# Nanobody variants against a Flavobacteriales four-helix bundle protein

The target is a four-helix bundle protein from a Flavobacteriales bacterium.

Target sequence: MAAFRDFEEIVAWQQAVALAGTVNARFKDHRDFSFRDQIRRAATSVSSNIAEGFDRGSNKDFRRFLWIAKGSCNEVRSLLWVAHVYGYLNESERDELRIECRRVAGTIQSLIRSLRIDAVRS

Starting nanobody, numbered sequentially along the chain: QVQLVESGGGSVQAGGSLRLSCVASGDISGLLLMGWFRQAPGKEREGVAALNTLLNKPYYADSVKGRFTVSLDNAKNTVYLQMNSLKPEDTALYYCAAWDLSGLILSPRSEPNYWGQGTQVTVSA

Structure prediction before any mutation:
């Protein structure tokens, strides 16, 4: 595992916090409250799962939570498509946020790949 | 590409103050961590201060805590280093530095991706 001293040093976590900020700025005053709450919850779940996985203290647990975090990031990306279909976002707004989502998911995936789980020693 | 340009260096007597400025330009949207390093003659370059602008979290070397303050002006894309109670041992070439998001770690203890040219600070006894 990369030698993180705390979860705040993790690039994926910082990117997830930034994504949550972008989603909140776009939707905080949105009038479809159910949709707003759903997409904001999905966005904050990304950074939350990264932090919780790190706090578990093993690479196996960290990877498990990172997969969950990536899932939450994909949920945000799916909801952006739904927002476009509903007319809540134009194509440009959807695509800007989709690019940010893909960046976060890619960084989470790179972090997953960097973690070594104890292999069976032959 | 990112360019960092420092200014504000100079000569001052011990106990004095200086403020260094670093203007960032270019593709700066991914720069969340910026800071200052220094190198005295015959010494290795060392970290002085840094600021994570997303978290509003400063970092300081022990030797400068309480005397130096790092801050950001977002409107001008400018990071400042306010240096108070200067000592002769603060004499060095001061460099602005920035970290991009290409790695897995974003911390002042990792190697910066971008460097300025440096500005000289000289503190006389």
């Amino acid at each position: 595992m990369a030698a993180f001293r705390d979860f705040e040093e993790i690039v994926a976590w910082q990117q997830a916090v930034a994504l949550a900020g972008t989603v909140n700025a776009r939707f905080k005053d949105h009038r479809d409250f159910s949709f707003r709450d759903q997409i904001r919850r999905a966005a904050t779940s990304v950074s939350s799962n990264i932090a919780e996985g790190f706090d578990r203290g093993s690479n196996k647990d960290f990877r498990r939570f990172l997969w969950i975090a990536k899932g939450s990031c994909n949920e945000v990306r799916s909801l952006l498509w739904v927002a476009h279909v509903y007319g809540y976002l134009n194509e440009s707004e959807r695509d800007e946020l989709r690019i940010e989502c893909r960046r976060v998911a890619g960084t989470i995936q790179s972090l997953i790949r960097s973690l070594r789980i104890d292999a069976v020693r032959s | 590409q990112v360019q960092l340009v420092e200014s504000g260096g100079g000569s001052v007597q011990a106990g004095g103050s200086l403020r260094l400025s670093c203007v960032a330009s270019g593709d700066i949207s991914g720069l969340l961590l910026m800071g200052w390093f220094r190198q005295a003659p015959g010494k290795e370059r060392e970290g002085v201060a840094a600021l994570n602008t997303l978290l509003n979290k400063p970092y300081y070397a022990d030797s400068v805590k309480g005397r130096f303050t790092v801050s950001l002006d977002n409107a001008k894309n400018t990071v400042y280093l306010q240096m108070n109670s200067l000592k002769p041992e603060d004499t060095a070439l001061y460099y602005c530095a920035a970290w991009d998001l290409s790695g897995l770690i974003l911390s002042p203890r990792s190697e910066p991706n971008y460097w300025g040219q440096g500005t000289q600070v000289t503190v006389s006894a």

All structures and binding effects described here come from computational prediction, not from laboratory measurement.

## Leu32→Asn/Leu104→Phe

The binder's Leu32, in CDR1, only grazes target Gln14. Leu104, in CDR3, rests against target Ser110 and Leu111 and shares a backbone hydrogen bond with Val11. Versus the starting design, this variant is probably the stronger binder, and it becomes the baseline.

Asn32 makes no lasting target contact, while Phe104 keeps its predecessor's interactions and adds target Phe4 and Ser114. Nearby packing also shifts, with binder Leu55 taking over target Val17 from Leu54. The larger ring may cover more surface, but either change could account for the gain.

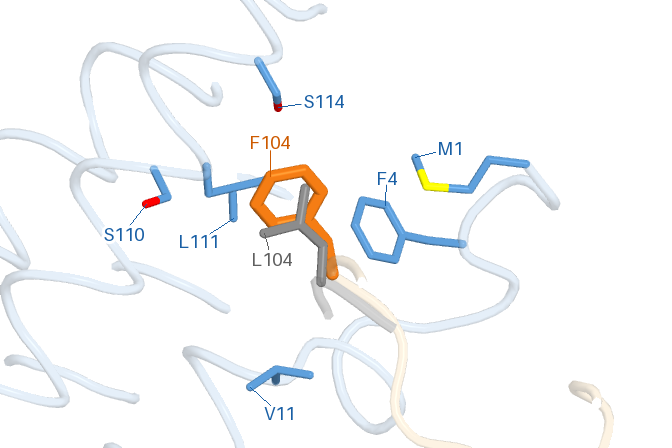
Leu104→Phe near target Phe4, Val11, Ser110, Leu111 and Ser114, with the old side chain gray, the new one orange and target residues blue. The close-ups each come from a single predicted structure, whose polar contacts are dashed; the text follows the consensus of the predictions, so the two can differ.

## Arg109→Gly

Arg109, in the binder's CDR3, forms a salt bridge with target Glu9, hydrogen-bonds to the Ala3 backbone and lies against Arg5 despite their like charges. The variant's engagement with the target likely fades sharply, so the baseline stands.

Gly109 has no persistent target contact. Arginine's reach and charged tip apparently contribute far more than any repulsion from target Arg5 costs.

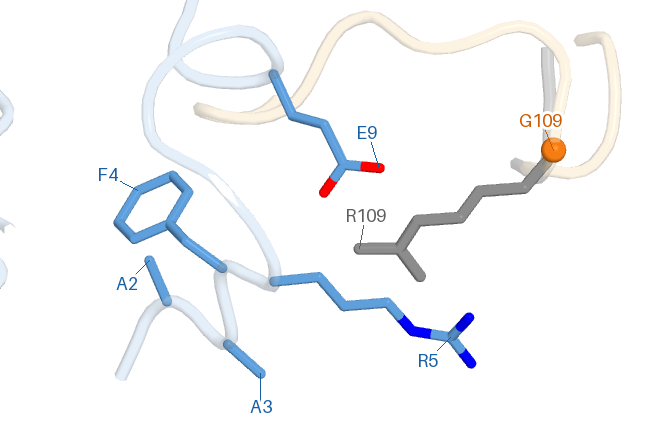
Arg109→Gly near target Ala3, Phe4, Arg5 and Glu9.

## Leu106→Ser/Arg109→Gly

The backbone of Leu106, in CDR3, hydrogen-bonds to the target's Glu9 backbone and to Gln14, while Arg109 pairs with the Glu9 side chain. With both changes, the binder may well bind much less avidly, and neither is kept.

No reliable binding pose emerges. Gly109 is already damaging alone, so serine's effect cannot be judged.

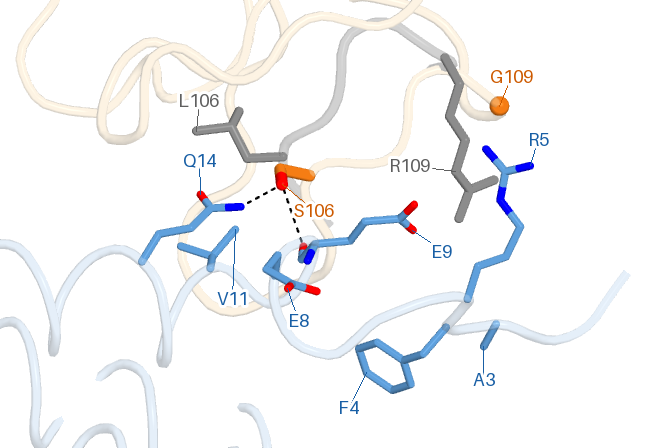
Leu106→Ser/Arg109→Gly near target Ala3, Arg5, Glu9 and Gln14.

## Leu55→Asn/Arg109→Ile

Leu55, in CDR2, sits against Trp13, Gln14 and Val17 on a target helix, and Arg109 bridges to target Glu9. Bearing these substitutions, the binder is predicted to bind far less strongly. The baseline is unchanged.

The arrangement of the complex is uncertain. Asparagine brings a polar group to a largely hydrophobic patch and isoleucine cannot form a salt bridge, so both may contribute.

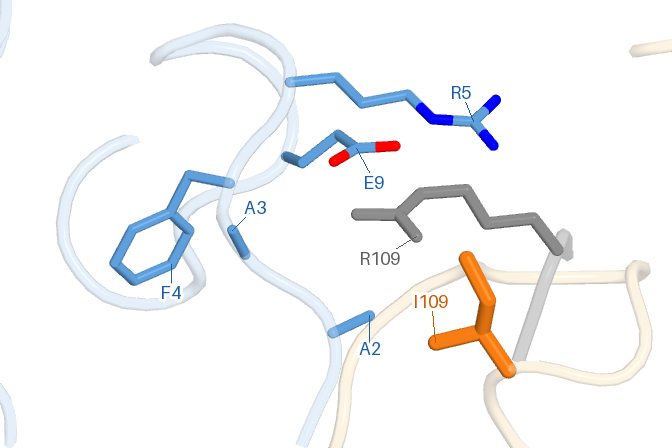
Arg109→Ile, overlaid on the baseline pose near target Ala3, Arg5 and Glu9.

## Pro58→Thr

This change replaces a CDR2 proline that has no stable contact with the target. The predicted outcome for binding is an improvement, and Thr58 enters the baseline.

Threonine makes no lasting contact either, so contacts do not explain the gain. Removing proline's backbone constraint might let the loop settle more favorably.

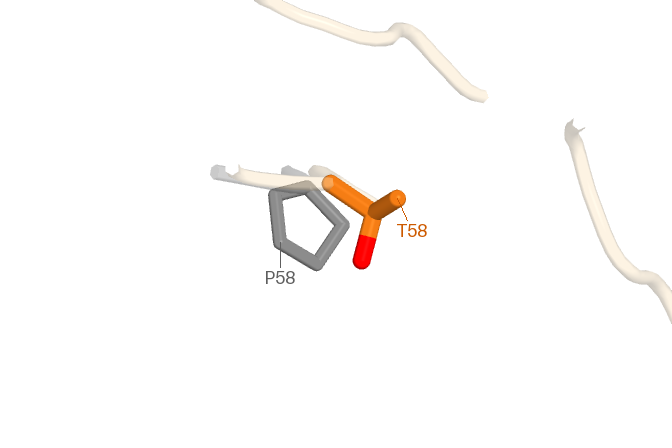
Pro58→Thr, with no target residue close enough to be drawn.

## Leu55→Asp

The binder's Leu55 covers target Trp13, Gln14 and Val17. Versus the baseline, the aspartate variant is probably a much weaker binder and is set aside.

It cannot be placed on the target with confidence. A short, charged side chain presumably loses the hydrophobic packing and is costly to strip of water beside tryptophan and valine.

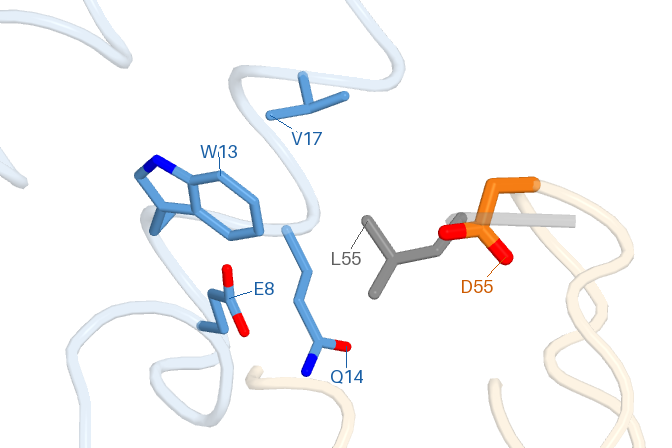
Leu55→Asp, overlaid on the baseline pose near target Glu8, Trp13, Gln14 and Val17.

## Leu106→Lys

The binder's Leu106 holds target Glu9 and Gln14 through its backbone. The lysine variant's engagement with the target likely falls steeply, and leucine stays.

No dependable pose is found. Lysine could in principle make the same backbone bonds, so those contacts do not explain the loss. Its long, charged side chain may be hard to accommodate here.

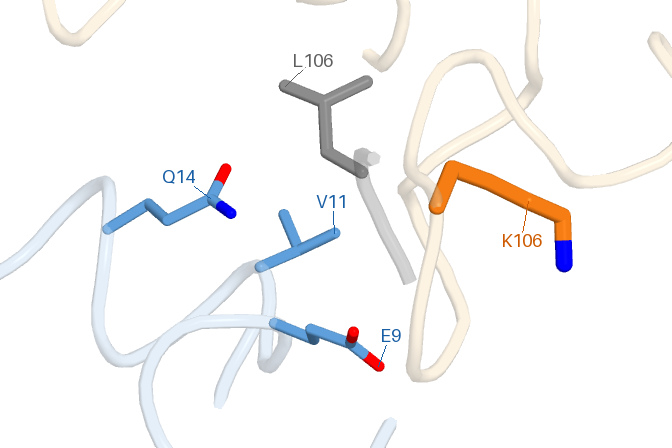
Leu106→Lys near target Glu9, Val11 and Gln14.

## Asn52→Thr/Arg109→Glu

Asn52, in CDR2, hydrogen-bonds to target Gln14, and Arg109 interacts with target Ala3, Arg5 and Glu9. With these changes, the binder may well bind far less avidly, leaving the baseline in place.

The binding mode is unresolved. Glutamate would put a negative charge beside target Glu9, and threonine may not reach Gln14. Their separate costs are unknown.

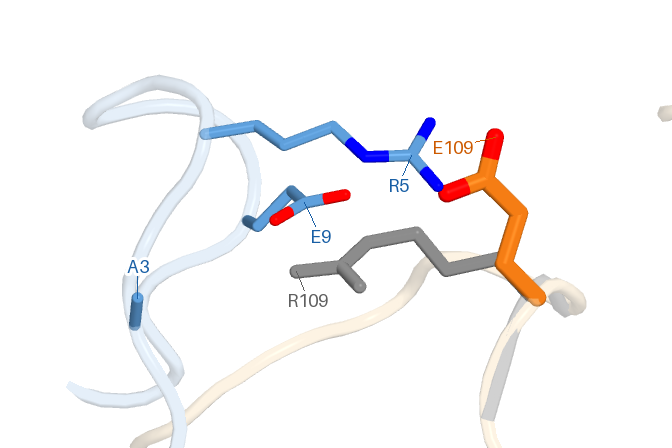
Arg109→Glu, overlaid on the baseline pose near target Ala3, Arg5 and Glu9.

## Asn52→Asp/Leu55→Ile

Both CDR2 residues meet target Gln14, Asn52 by a hydrogen bond and Leu55 by packing that extends to Trp13 and Val17. Bearing this pair, the binder is expected to bind much less strongly, and the pair is dropped.

No convincing pose results. Isoleucine remains hydrophobic, whereas aspartate adds a charge and cannot donate a side-chain hydrogen bond. Asp52 is therefore the likelier cause, although it is not tested alone.

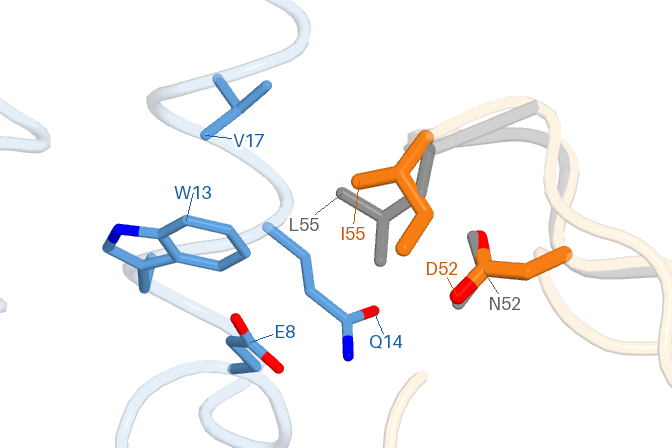
Asn52→Asp/Leu55→Ile, overlaid on the baseline pose near target Trp13, Gln14 and Val17.

## Leu54→Phe

This change enlarges a CDR2 residue that lies along target Gln14, Gln15 and Ala18. The computed outcome for binding is a decline, so Leu54 remains.

Phe54 contacts target Gln14, Val17 and Ala18. However, binder Asn52 and Leu106 lose their hydrogen bonds to Gln14, and Leu55 loses Val17. The ring seems to gain its place by disturbing its neighbors.

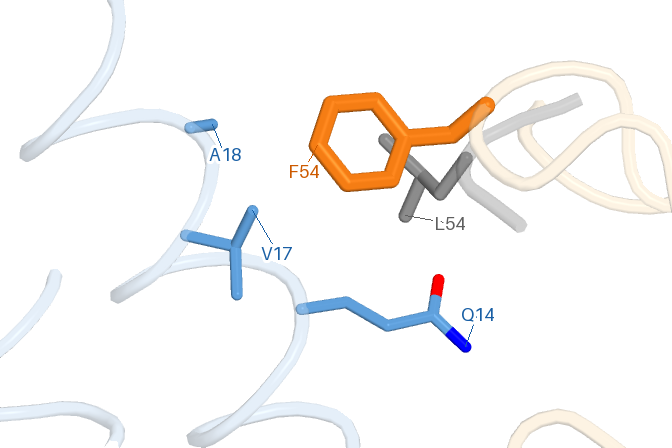
Leu54→Phe near target Gln14, Val17 and Ala18, with the earlier binder overlaid on the new pose.

## Phe104→Val/Arg109→Phe

The binder's Phe104 spans target Phe4, Ser110, Leu111 and Ser114 and bonds to the Val11 backbone, while Arg109 pairs with target Glu9. Versus the baseline, this variant is probably by far the weaker binder and is not retained.

Its position on the target is uncertain. Losing arginine's salt bridge could suffice, and the shorter valine may also give up packing.

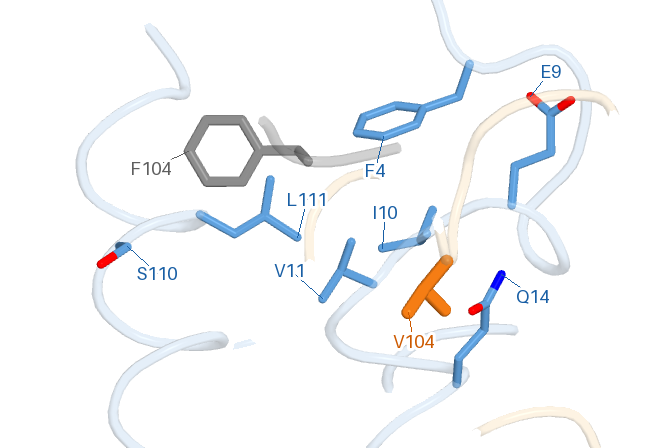
Phe104→Val, overlaid on the baseline pose near target Phe4, Val11, Ser110 and Leu111.

## Leu55→Ile/Phe104→Leu

The binder's Leu55 lies on target Trp13, Gln14 and Val17, and Phe104 on target Phe4, Ser110, Leu111 and Ser114. The variant's engagement with the target likely intensifies, and both changes join the baseline.

Ile55 touches the same residues as leucine did. Leu104 keeps target Phe4, Leu111 and the Val11 backbone bond but leaves the serines. Contacts do not explain the gain, and neither change can be credited alone. The result does suggest that position 104 needs no ring, and that Asp52 drove the earlier loss with Ile55.

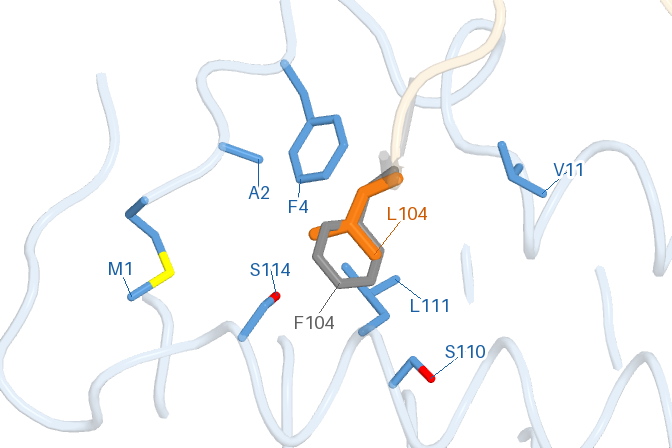
Phe104→Leu near target Phe4, Val11, Ser110, Leu111 and Ser114.

## Ile55→Leu/Leu106→Asn

The binder's Ile55 contacts target Trp13, Gln14 and Val17, and the Leu106 backbone bonds to target Glu9 and Gln14. With these changes, the binder may well bind much as before, and the baseline is kept.

Asn106 preserves the backbone bonds and adds packing and side-chain hydrogen bonding with target Gln14. Meanwhile, Leu55 touches only target Trp13, and binder Asn52 loses its bond to Gln14. These gains and losses may cancel.

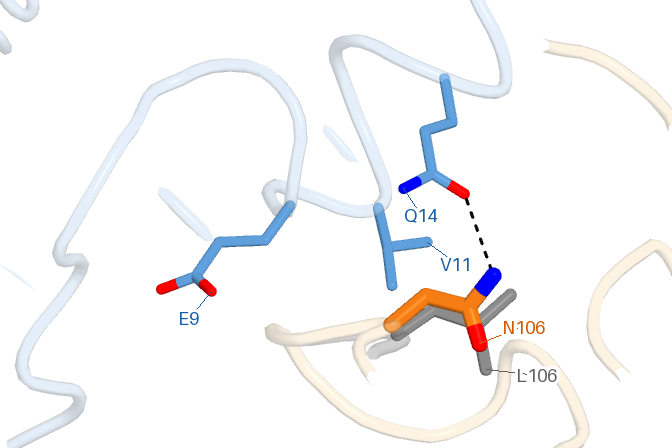
Leu106→Asn near target Glu9, Val11 and Gln14.

## Leu106→Phe/Ser107→Arg

Leu106 bonds through its backbone to target Glu9 and Gln14, and its CDR3 neighbor Ser107 nestles against Glu9 and hydrogen-bonds to it. Bearing these substitutions, the binder is predicted to bind far less strongly. Both are discarded.

No trustworthy pose is obtained. Either bulky side chain might crowd the loop where it runs close to the target backbone.

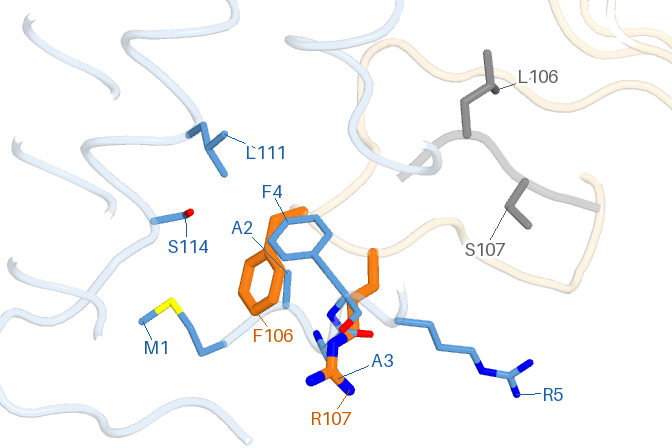
Leu106→Phe/Ser107→Arg, overlaid on the baseline pose near target Ala3, Phe4, Arg5 and Leu111.

## Leu54→His/Leu104→Asn

These changes replace Leu54, which now touches target Gln14, and Leu104, which meets target Phe4 and Leu111 and bonds to the Val11 backbone. The expected outcome for binding is a large decline, so the baseline holds.

The complex has no well-defined arrangement. Asparagine probably suits the hydrophobic patch poorly, and histidine may disturb its neighbors as Phe54 appears to.

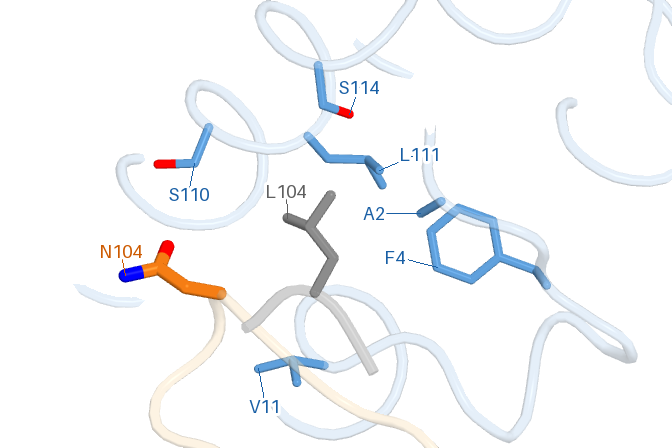
Leu104→Asn, overlaid on the baseline pose near target Phe4, Val11 and Leu111.

## Leu101→Phe/Leu104→Ala

In CDR3, Leu101 leans on target Val11, while Leu104 bonds to that residue's backbone and contacts target Phe4 and Leu111. Versus the baseline, this variant is probably the weaker binder and is not carried forward.

Phe101 still touches only Val11. Ala104 retains Phe4 and the backbone bond but no longer reaches Leu111. That lost packing is a plausible cause, although Phe101 may share responsibility.

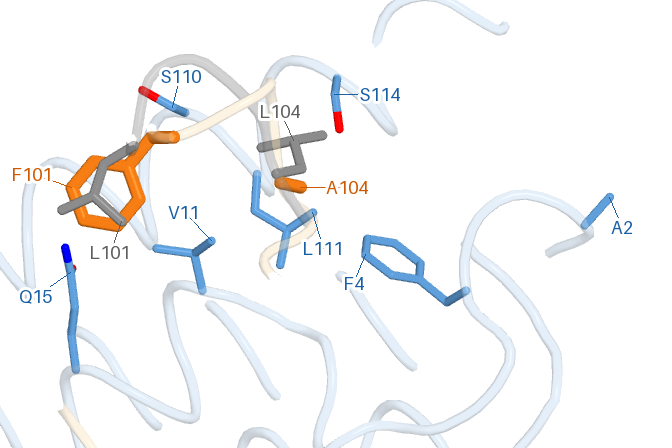
Leu101→Phe/Leu104→Ala near target Phe4, Val11 and Leu111.

## Ile55→Phe/Arg109→Ser

The binder's Ile55 rests on target Trp13, Gln14 and Val17, and Arg109 engages target Ala3, Arg5 and Glu9. The variant's engagement with the target likely drops sharply, and the baseline is retained.

No pose is predicted with confidence. Serine lacks arginine's length and charge, which could explain the loss whatever Phe55 does.

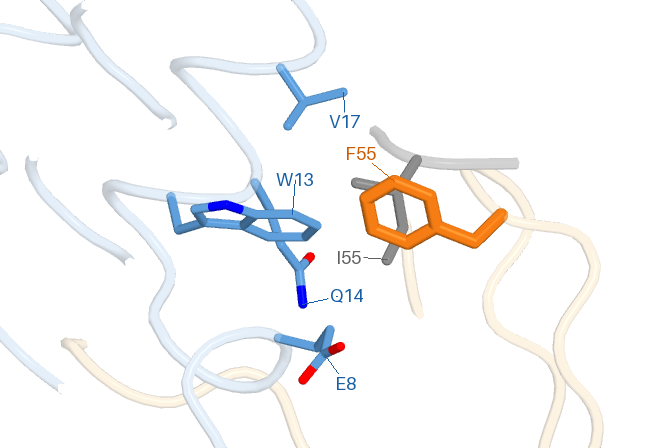
Ile55→Phe near target Glu8, Trp13, Gln14 and Val17.

## Final design and target preferences

The best design carries Leu32→Asn/Leu55→Ile/Pro58→Thr, with position 104 back at leucine. It is predicted to bind far better than the starting nanobody, through a confidently modelled interface.

Final sequence: QVQLVESGGGSVQAGGSLRLSCVASGDISGLNLMGWFRQAPGKEREGVAALNTLINKTYYADSVKGRFTVSLDNAKNTVYLQMNSLKPEDTALYYCAAWDLSGLILSPRSEPNYWGQGTQVTVSA

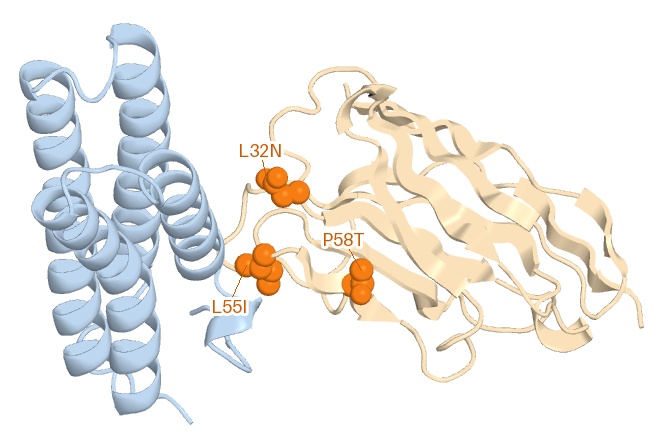
The final complex, with the target pale blue, the binder pale orange and side chains that differ from the start shown as orange spheres.

The predictions favor a CDR3 whose backbone, at positions 104 and 106, hydrogen-bonds to target Val11 and Glu9. Position 104 suits leucine or phenylalanine, hydrophobic and large enough to reach target Phe4 and Leu111. Binder Leu101 and Ile105 add packing on target Val11 and Phe4, respectively. Position 106 accepts leucine and apparently asparagine. Ser107 and Arg109 both hold target Glu9, and every variant lacking Arg109 is predicted to bind far worse.

In CDR2, the predictions favor Asn52 bonding to target Gln14, leucine at 54, and isoleucine or leucine at 55 against the Trp13/Val17 patch. Binder Lys57 also forms a salt bridge with target Glu8 in the final model. Thr58 is favored over proline despite making no lasting contact.

The clearest changes to avoid are removal of Arg109, aspartate at 55, lysine at 106 and phenylalanine at 54. Aspartate at 52, a small or polar residue at 104, and added bulk at 106 and 107 also appear disfavored, though that evidence comes only from paired changes.